Our target is a PilZ domain-containing protein from Halalkalibacter.

The target sequence: MLKRYNRNESFRYEFGQPIKCDIYYEQITDGDRKIKSNAQTGAVINMSPKGLQIHLSTDFLEQNRVKEIECQVKLSSEDILTLNGQIVWRKAYLNGYLYGVFLGDENMEQVIIQELKKYSKSLLNQ

The starting nanobody, numbered sequentially along its chain: EVQLVESGGGVVQPGGSLRLSCVASRIIVSENAMAWYRQTPGNQRDWLATIVDDGELYYADSVKGRFTVSRDNAKNTVYLQMNSLRPEDTALYYCRDFNGDYWGQGTLVTVSS

Here is the predicted structure of the unmutated complex.
Amino acid sequence: MLKRYNRNESFRYEFGQPIKCDIYYEQITDGDRKIKSNAQTGAVINMSPKGLQIHLSTDFLEQNRVKEIECQVKLSSEDILTLNGQIVWRKAYLNGYLYGVFLGDENMEQVIIQELKKYSKSLLNQ
Amino acid sequence: EVQLVESGGGVVQPGGSLRLSCVASRIIVSENAMAWYRQTPGNQRDWLATIVDDGELYYADSVKGRFTVSRDNAKNTVYLQMNSLRPEDTALYYCRDFNGDYWGQGTLVTVSS
Repeated sequence: MLKRYNRNESFRYEFGQPIKCDIYYEQITDGDRKIKSNAQTGAVINMSPKGLQIHLSTDFLEQNRVKEIECQVKLSSEDILTLNGQIVWRKAYLNGYLYGVFLGDENMEQVIIQELKKYSKSLLNQ
Repeated sequence: EVQLVESGGGVVQPGGSLRLSCVASRIIVSENAMAWYRQTPGNQRDWLATIVDDGELYYADSVKGRFTVSRDNAKNTVYLQMNSLRPEDTALYYCRDFNGDYWGQGTLVTVSS
């Protein structure tokens, strides 16, 4: 279901089917060097300009005390949307865990809106 | 329409305490992940604390041990108890319903020496 965008209100787009995503986080090596983790597969349940709800089948983010993630998701066949966010809650779910992710980069809000518009239009062509 | 109304902001000396309230309408706070954020001019909003519908609590490291989030389901209200306040806690404080992604208009907290 597609919600109408409002200027001063956030809205949340609920996907009819969860969208596959790749989750990355920073690791610190023995030499105090920062590296990007391997991709962990997850699913985006819903998205707004300021937030994600994602599902993971394992609790690896909590186990590794991860505070911030990079989420890569393809809403259309042409573009990978790269979203950086902060984990702000976690909830046990039947087949894994749900995570609330705050998207704090205000510059990305319009990008998210445009990608959701593209996605919504792509559903009409199916 | 969903409304979140923050209150309880004000001017307080360093070391002082304040309790912020967020009264919700058209959503039930005990069925949603409710959170507090703050913002200073020219900066992005900072997450502070979340109370999940199952009662689990989450805090940013910067406020852990000083701030406590809670709720009163009968009043449909979420609270942020802020203790040991510091000048860097000066900000506009927002309540958020994460699930619906609704925000309040904010309540100003000023911590001045």

All the structures and effects we will see are computed rather than measured, and real binding may differ.

We begin with D53E, in the binder's CDR2, and the predicted binding call is a large loss. D53 forms a salt bridge with the target's K91, but with glutamate the binder has no reliable modelled placement at all. Glutamate keeps the charge and adds just one methylene, so the chemistry offers no clear explanation. We keep the starting design.

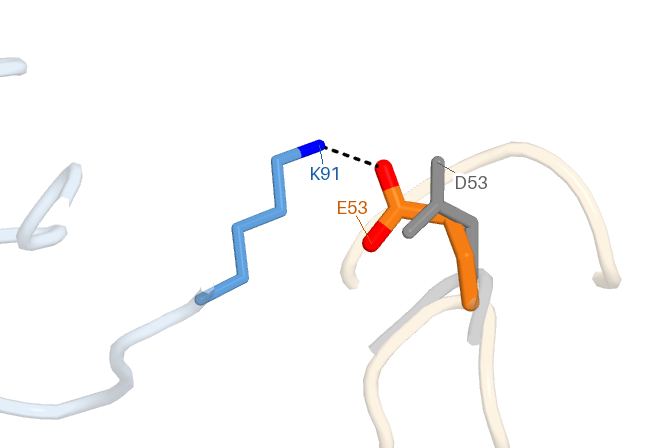
D53E beside the target's K91, with the old side chain in gray, the new one in orange and the target in blue. In every panel, a dashed line is a polar contact in that particular model; a bond that most other predictions lack is treated as absent in the text.

Against the running best, N99D in CDR3 likely wins on binding. Both asparagine and aspartate hydrogen-bond to the target's R12 through their backbone, so that contact is unchanged. What differs is a negative charge near an arginine, which plausibly accounts for the gain. We carry N99D forward.

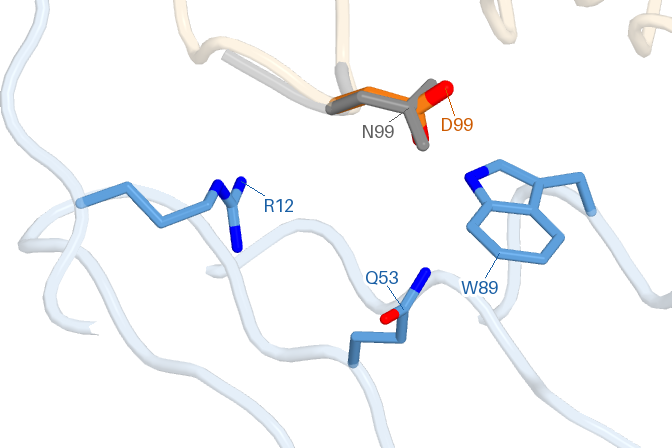
N99D with the target's R12, Q53 and W89.

For D53E on this new background, predicted binding persists essentially unchanged. This time glutamate makes the salt bridge to the target's K91, and the binder's R96 also settles against the target's K50. So the longer acid can fit, which cautions us against reading much into its earlier result. D53 stays.

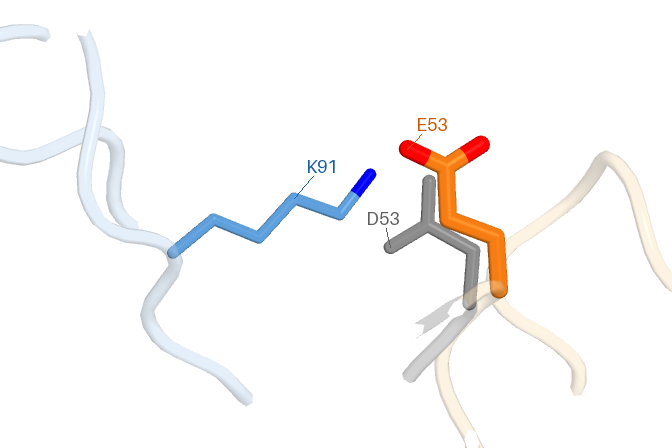
D53E, on the N99D background, with the target's K91.

It would seem that G100N, in the binder's CDR3, leaves predicted affinity higher. The backbone hydrogen bond to the target's S10 is there before and after. Elsewhere, the binder's R96 comes to rest against the target's K50, and its R45 moves near that same lysine, an unfavorable pairing of charges. Replacing a flexible glycine may steady the loop, though the contacts don't establish that. G100N joins the running best.

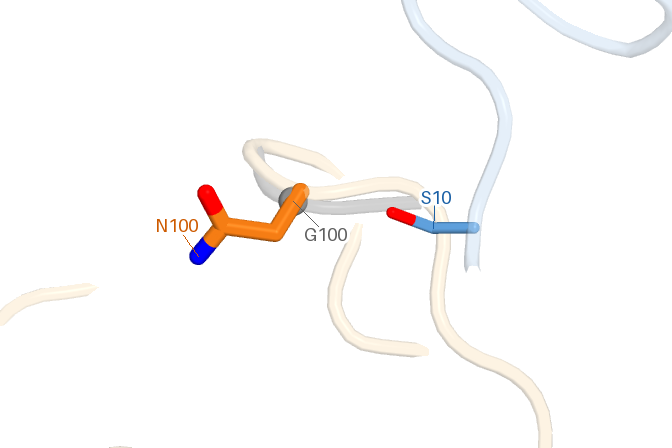
G100N with the target's S10.

With A33P, in CDR1, the binder is expected to bind less tightly. Proline lies against the target's W89, as alanine does. The binder's V52 gains contact with the target's K91, and its R45 moves away from the target's K50, neither of which looks harmful. Perhaps proline's ring is awkward for the backbone or the available space. We keep alanine.

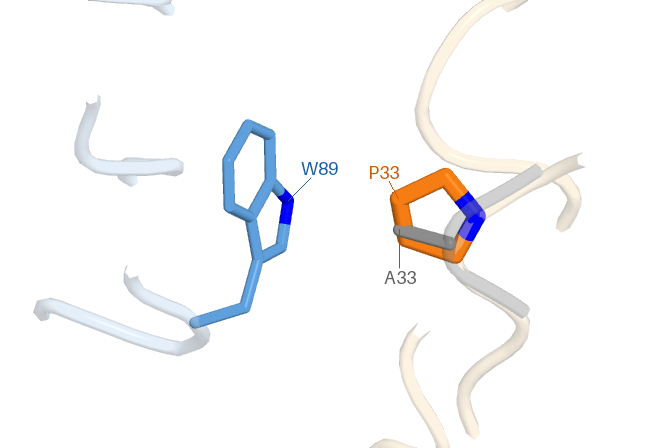
A33P with the target's W89.

Introducing D53E into the binder that now carries N99D and G100N leaves its predicted affinity about the same. Either acid pairs with the target's K91, so the extra reach appears to add nothing here. The running best keeps D53.

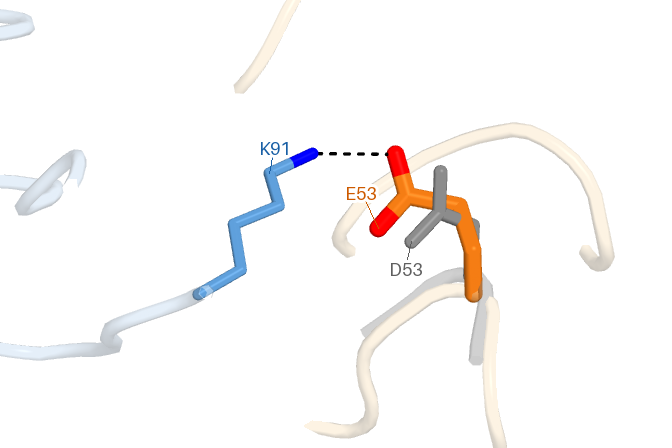
D53E, on the N99D and G100N background, with the target's K91.

The computed binding call for the next mutant, Y102F in CDR3, is no real change. Both rings rest on the target's S10, suggesting that the hydroxyl matters little. The binder's W103 loses contact with the target's F102, while its R45 draws away from the like-charged K50 of the target, and these may offset each other. Tyrosine stays.

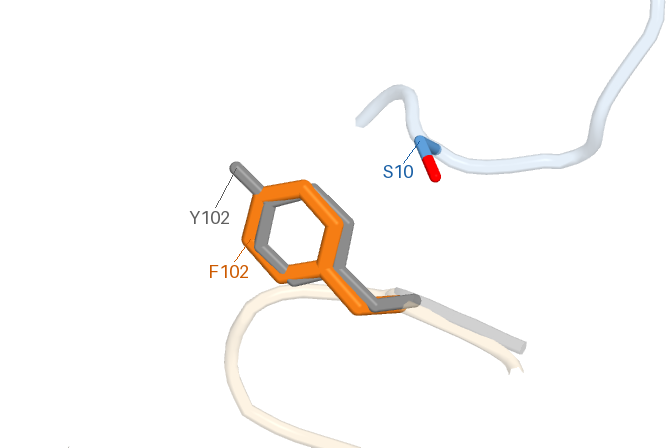
Y102F with the target's S10.

Against the running best, R96E in CDR3 likely wins on binding. The arginine leans on the target's K50 and hydrogen-bonds to its backbone, but it also puts a positive charge close to the target's R12. Glutamate makes no lasting contact with the target. Notice that we give up contacts and still come out ahead, probably because relieving repulsion on this basic patch is worth more. We carry R96E forward.

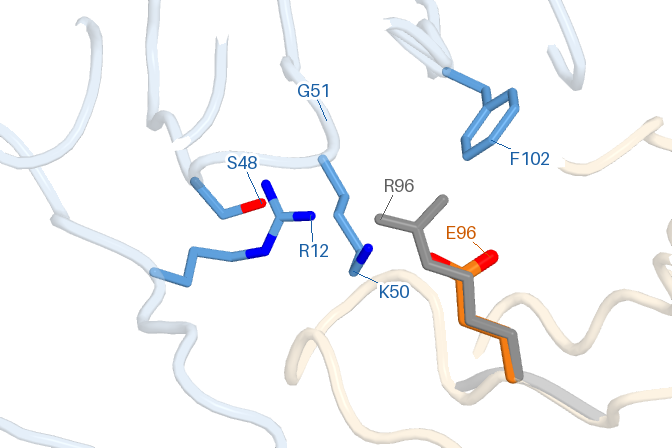
R96E with the target's R12, S48, K50, G51 and F102.

For the D53L mutant, predicted binding deteriorates sharply. Leucine is close to aspartate in shape but has no charge, and the salt bridge to the target's K91 dwindles to a glancing touch. A new hydrogen bond from the binder's Q44 to the backbone of the target's G104 does not compensate. The charge seems to be what counts here, and D53 remains.

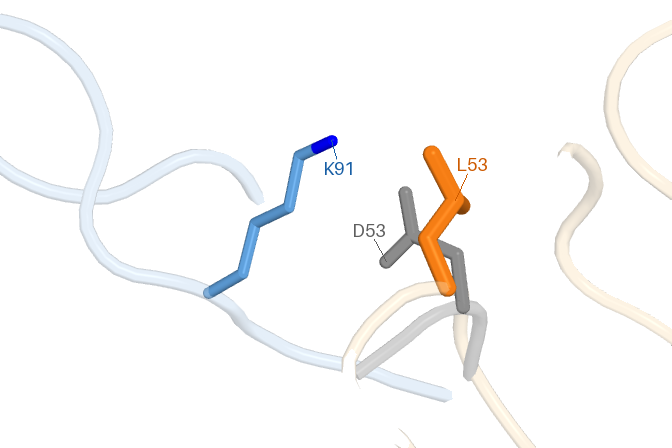
D53L with the target's K91.

It would seem that F98M, in CDR3, leaves predicted affinity far lower. F98 nestles among the target's L52, V88, W89, G100 and V101, while its backbone hydrogen-bonds to the target's R12. With methionine, the model cannot place the binder with confidence. A flexible chain, though hydrophobic, presumably cannot fill this site as a broad, flat ring does. We keep F98.

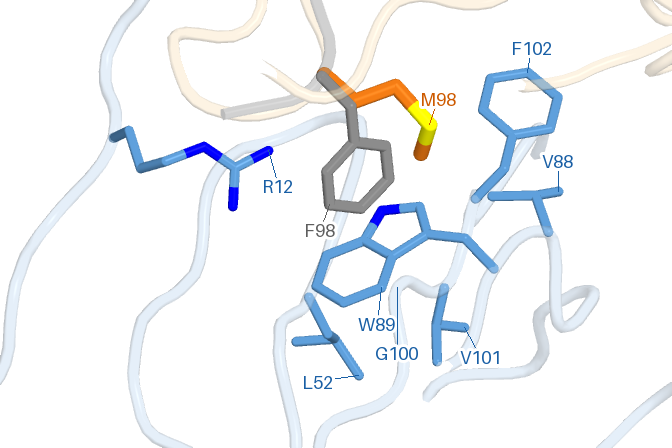
F98M with the target's R12, L52, V88, W89, G100, V101 and F102.

With N100R, the binder is expected to bind about as tightly. In the current running best, N100 only grazes the target's R12. Arginine brings its charge near the target's R7 with no evident penalty, perhaps because a side chain at the rim has room to move. N100 stays.

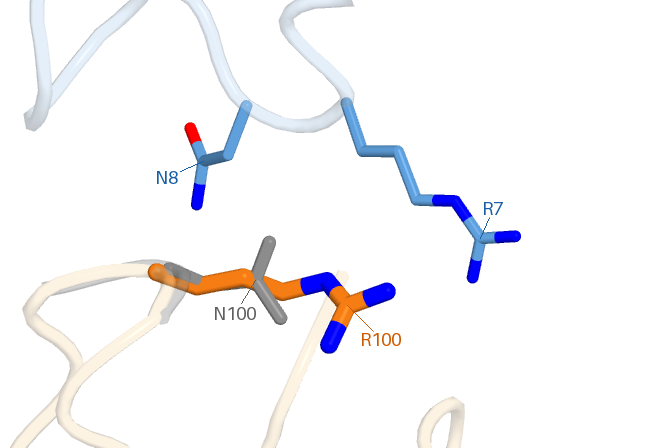
N100R with the target's R7 and N8.

Introducing F98I into the binder greatly decreases its predicted affinity. Again no dependable pose emerges to replace the one in which phenylalanine fills the hydrophobic site around the target's L52, V88 and W89. Isoleucine is smaller and branches close to the backbone. Together with methionine, it suggests that hydrophobicity alone is not enough, and F98 remains.

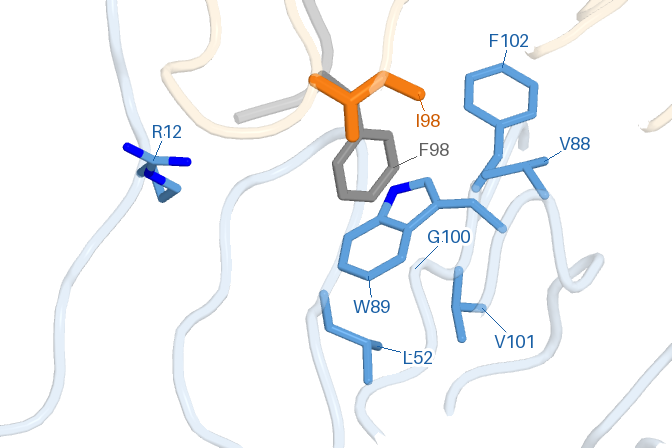
F98I with the target's R12, L52, V88, W89, G100, V101 and F102.

The predicted binding call for D54Y, in CDR2, is a large loss. Aspartate merely brushes the target's K91, whereas tyrosine lies against it and hydrogen-bonds to the backbone of the target's R90. Meanwhile the binder's Q44 loses its contact with the target's G104. The added contacts don't explain the drop, but removing an acid beside two basic residues might. We keep D54.

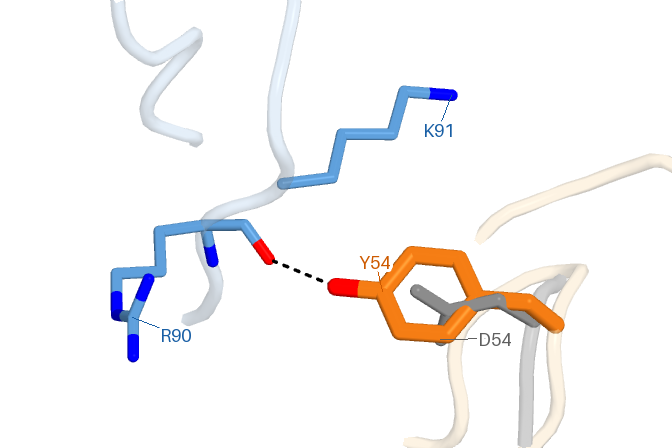
D54Y with the target's R90 and K91.

Against the running best, A33M likely loses heavily on binding. Alanine fits against the target's W89, but with methionine the whole binder shifts, and the new side chain only skims the target's V88 and W89. The binder's Q39, Q44 and F98 lose their contacts with the target's E106, G104 and L52, respectively. There seems to be little room here, so alanine stays.

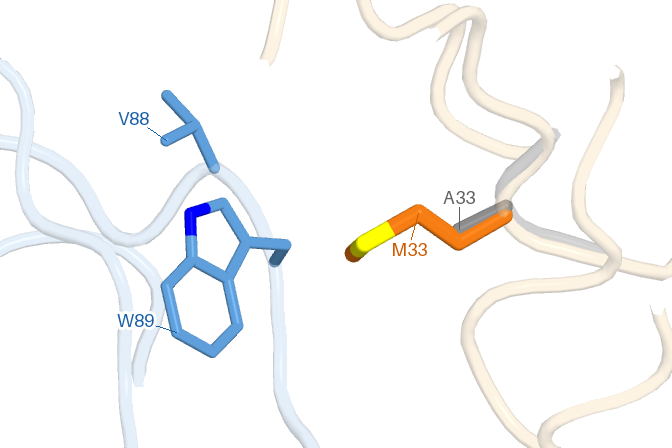
A33M with the target's V88 and W89, the old binder laid onto the new pose.

For the D99L mutant, binding to the target probably deteriorates. By now D99 only lightly touches the target's R12, Q53 and W89. Leucine sits against that tryptophan and makes the backbone hydrogen bond to R12, although the binder's Q44 parts from the target's G104. As with N99D, the result suggests that negative charge here is worth more than close contact. D99 remains.

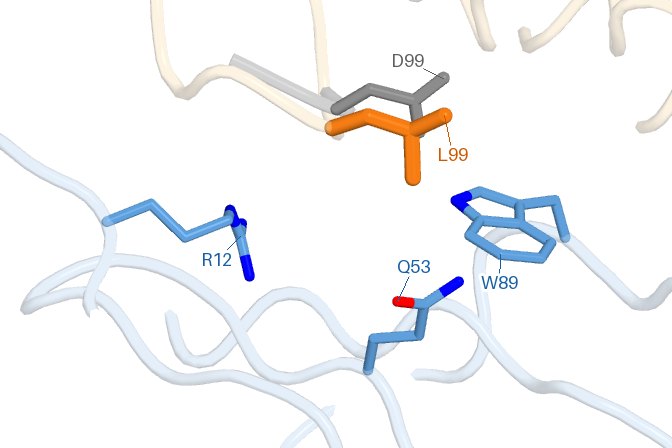
D99L with the target's R12, Q53 and W89.

It would seem that N100L leaves predicted affinity about where it was. Asparagine's faint touch on the target's R12 gives way to no regular contact. Asparagine, arginine and leucine all fare alike, so the earlier gain may have come simply from replacing glycine. We keep N100.

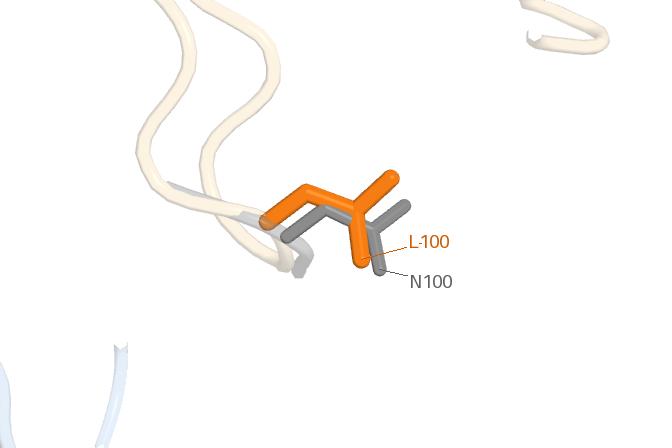
N100L, with no target residue close enough to be drawn.

The best design overall carries R96E, N99D and G100N, all in CDR3. It is predicted to bind far better than the start, with moderate confidence in the modelled interface.

Its sequence: EVQLVESGGGVVQPGGSLRLSCVASRIIVSENAMAWYRQTPGNQRDWLATIVDDGELYYADSVKGRFTVSRDNAKNTVYLQMNSLRPEDTALYYCEDFDNDYWGQGTLVTVSS

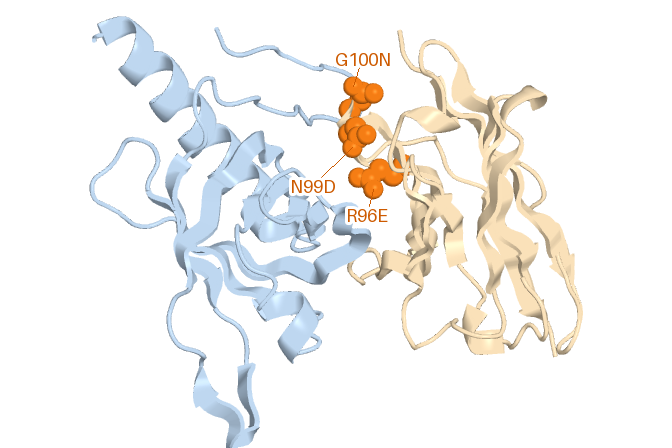
The final complex, with the target in pale blue, the binder in pale orange and the side chains that differ from the start as orange spheres.

So what does this target want from a binder? The predictions favor phenylalanine at binder position 98, in the site lined by the target's L52, V88 and W89, and a small alanine at 33 against that tryptophan. Around these, the binder's T50 and Y58 hydrogen-bond to the target's backbone, Y37, W47 and W103 supply aromatic packing, and Q39, D61 and D101 add polar contacts, though none of those positions is varied here.

The predictions also favor acids facing the target's basic residues: binder positions 53 and 54 near its K91, and 96 and 99 near its R12. Binder position 100 accepts varied side chains, with glycine the less favored choice, and 102 takes either tyrosine or phenylalanine. What they steer us away from is arginine at 96, proline or bulk at 33, aliphatic replacements at 98, and trading the acids at 53, 54 or 99 for hydrophobic residues, even when the swap makes more contact.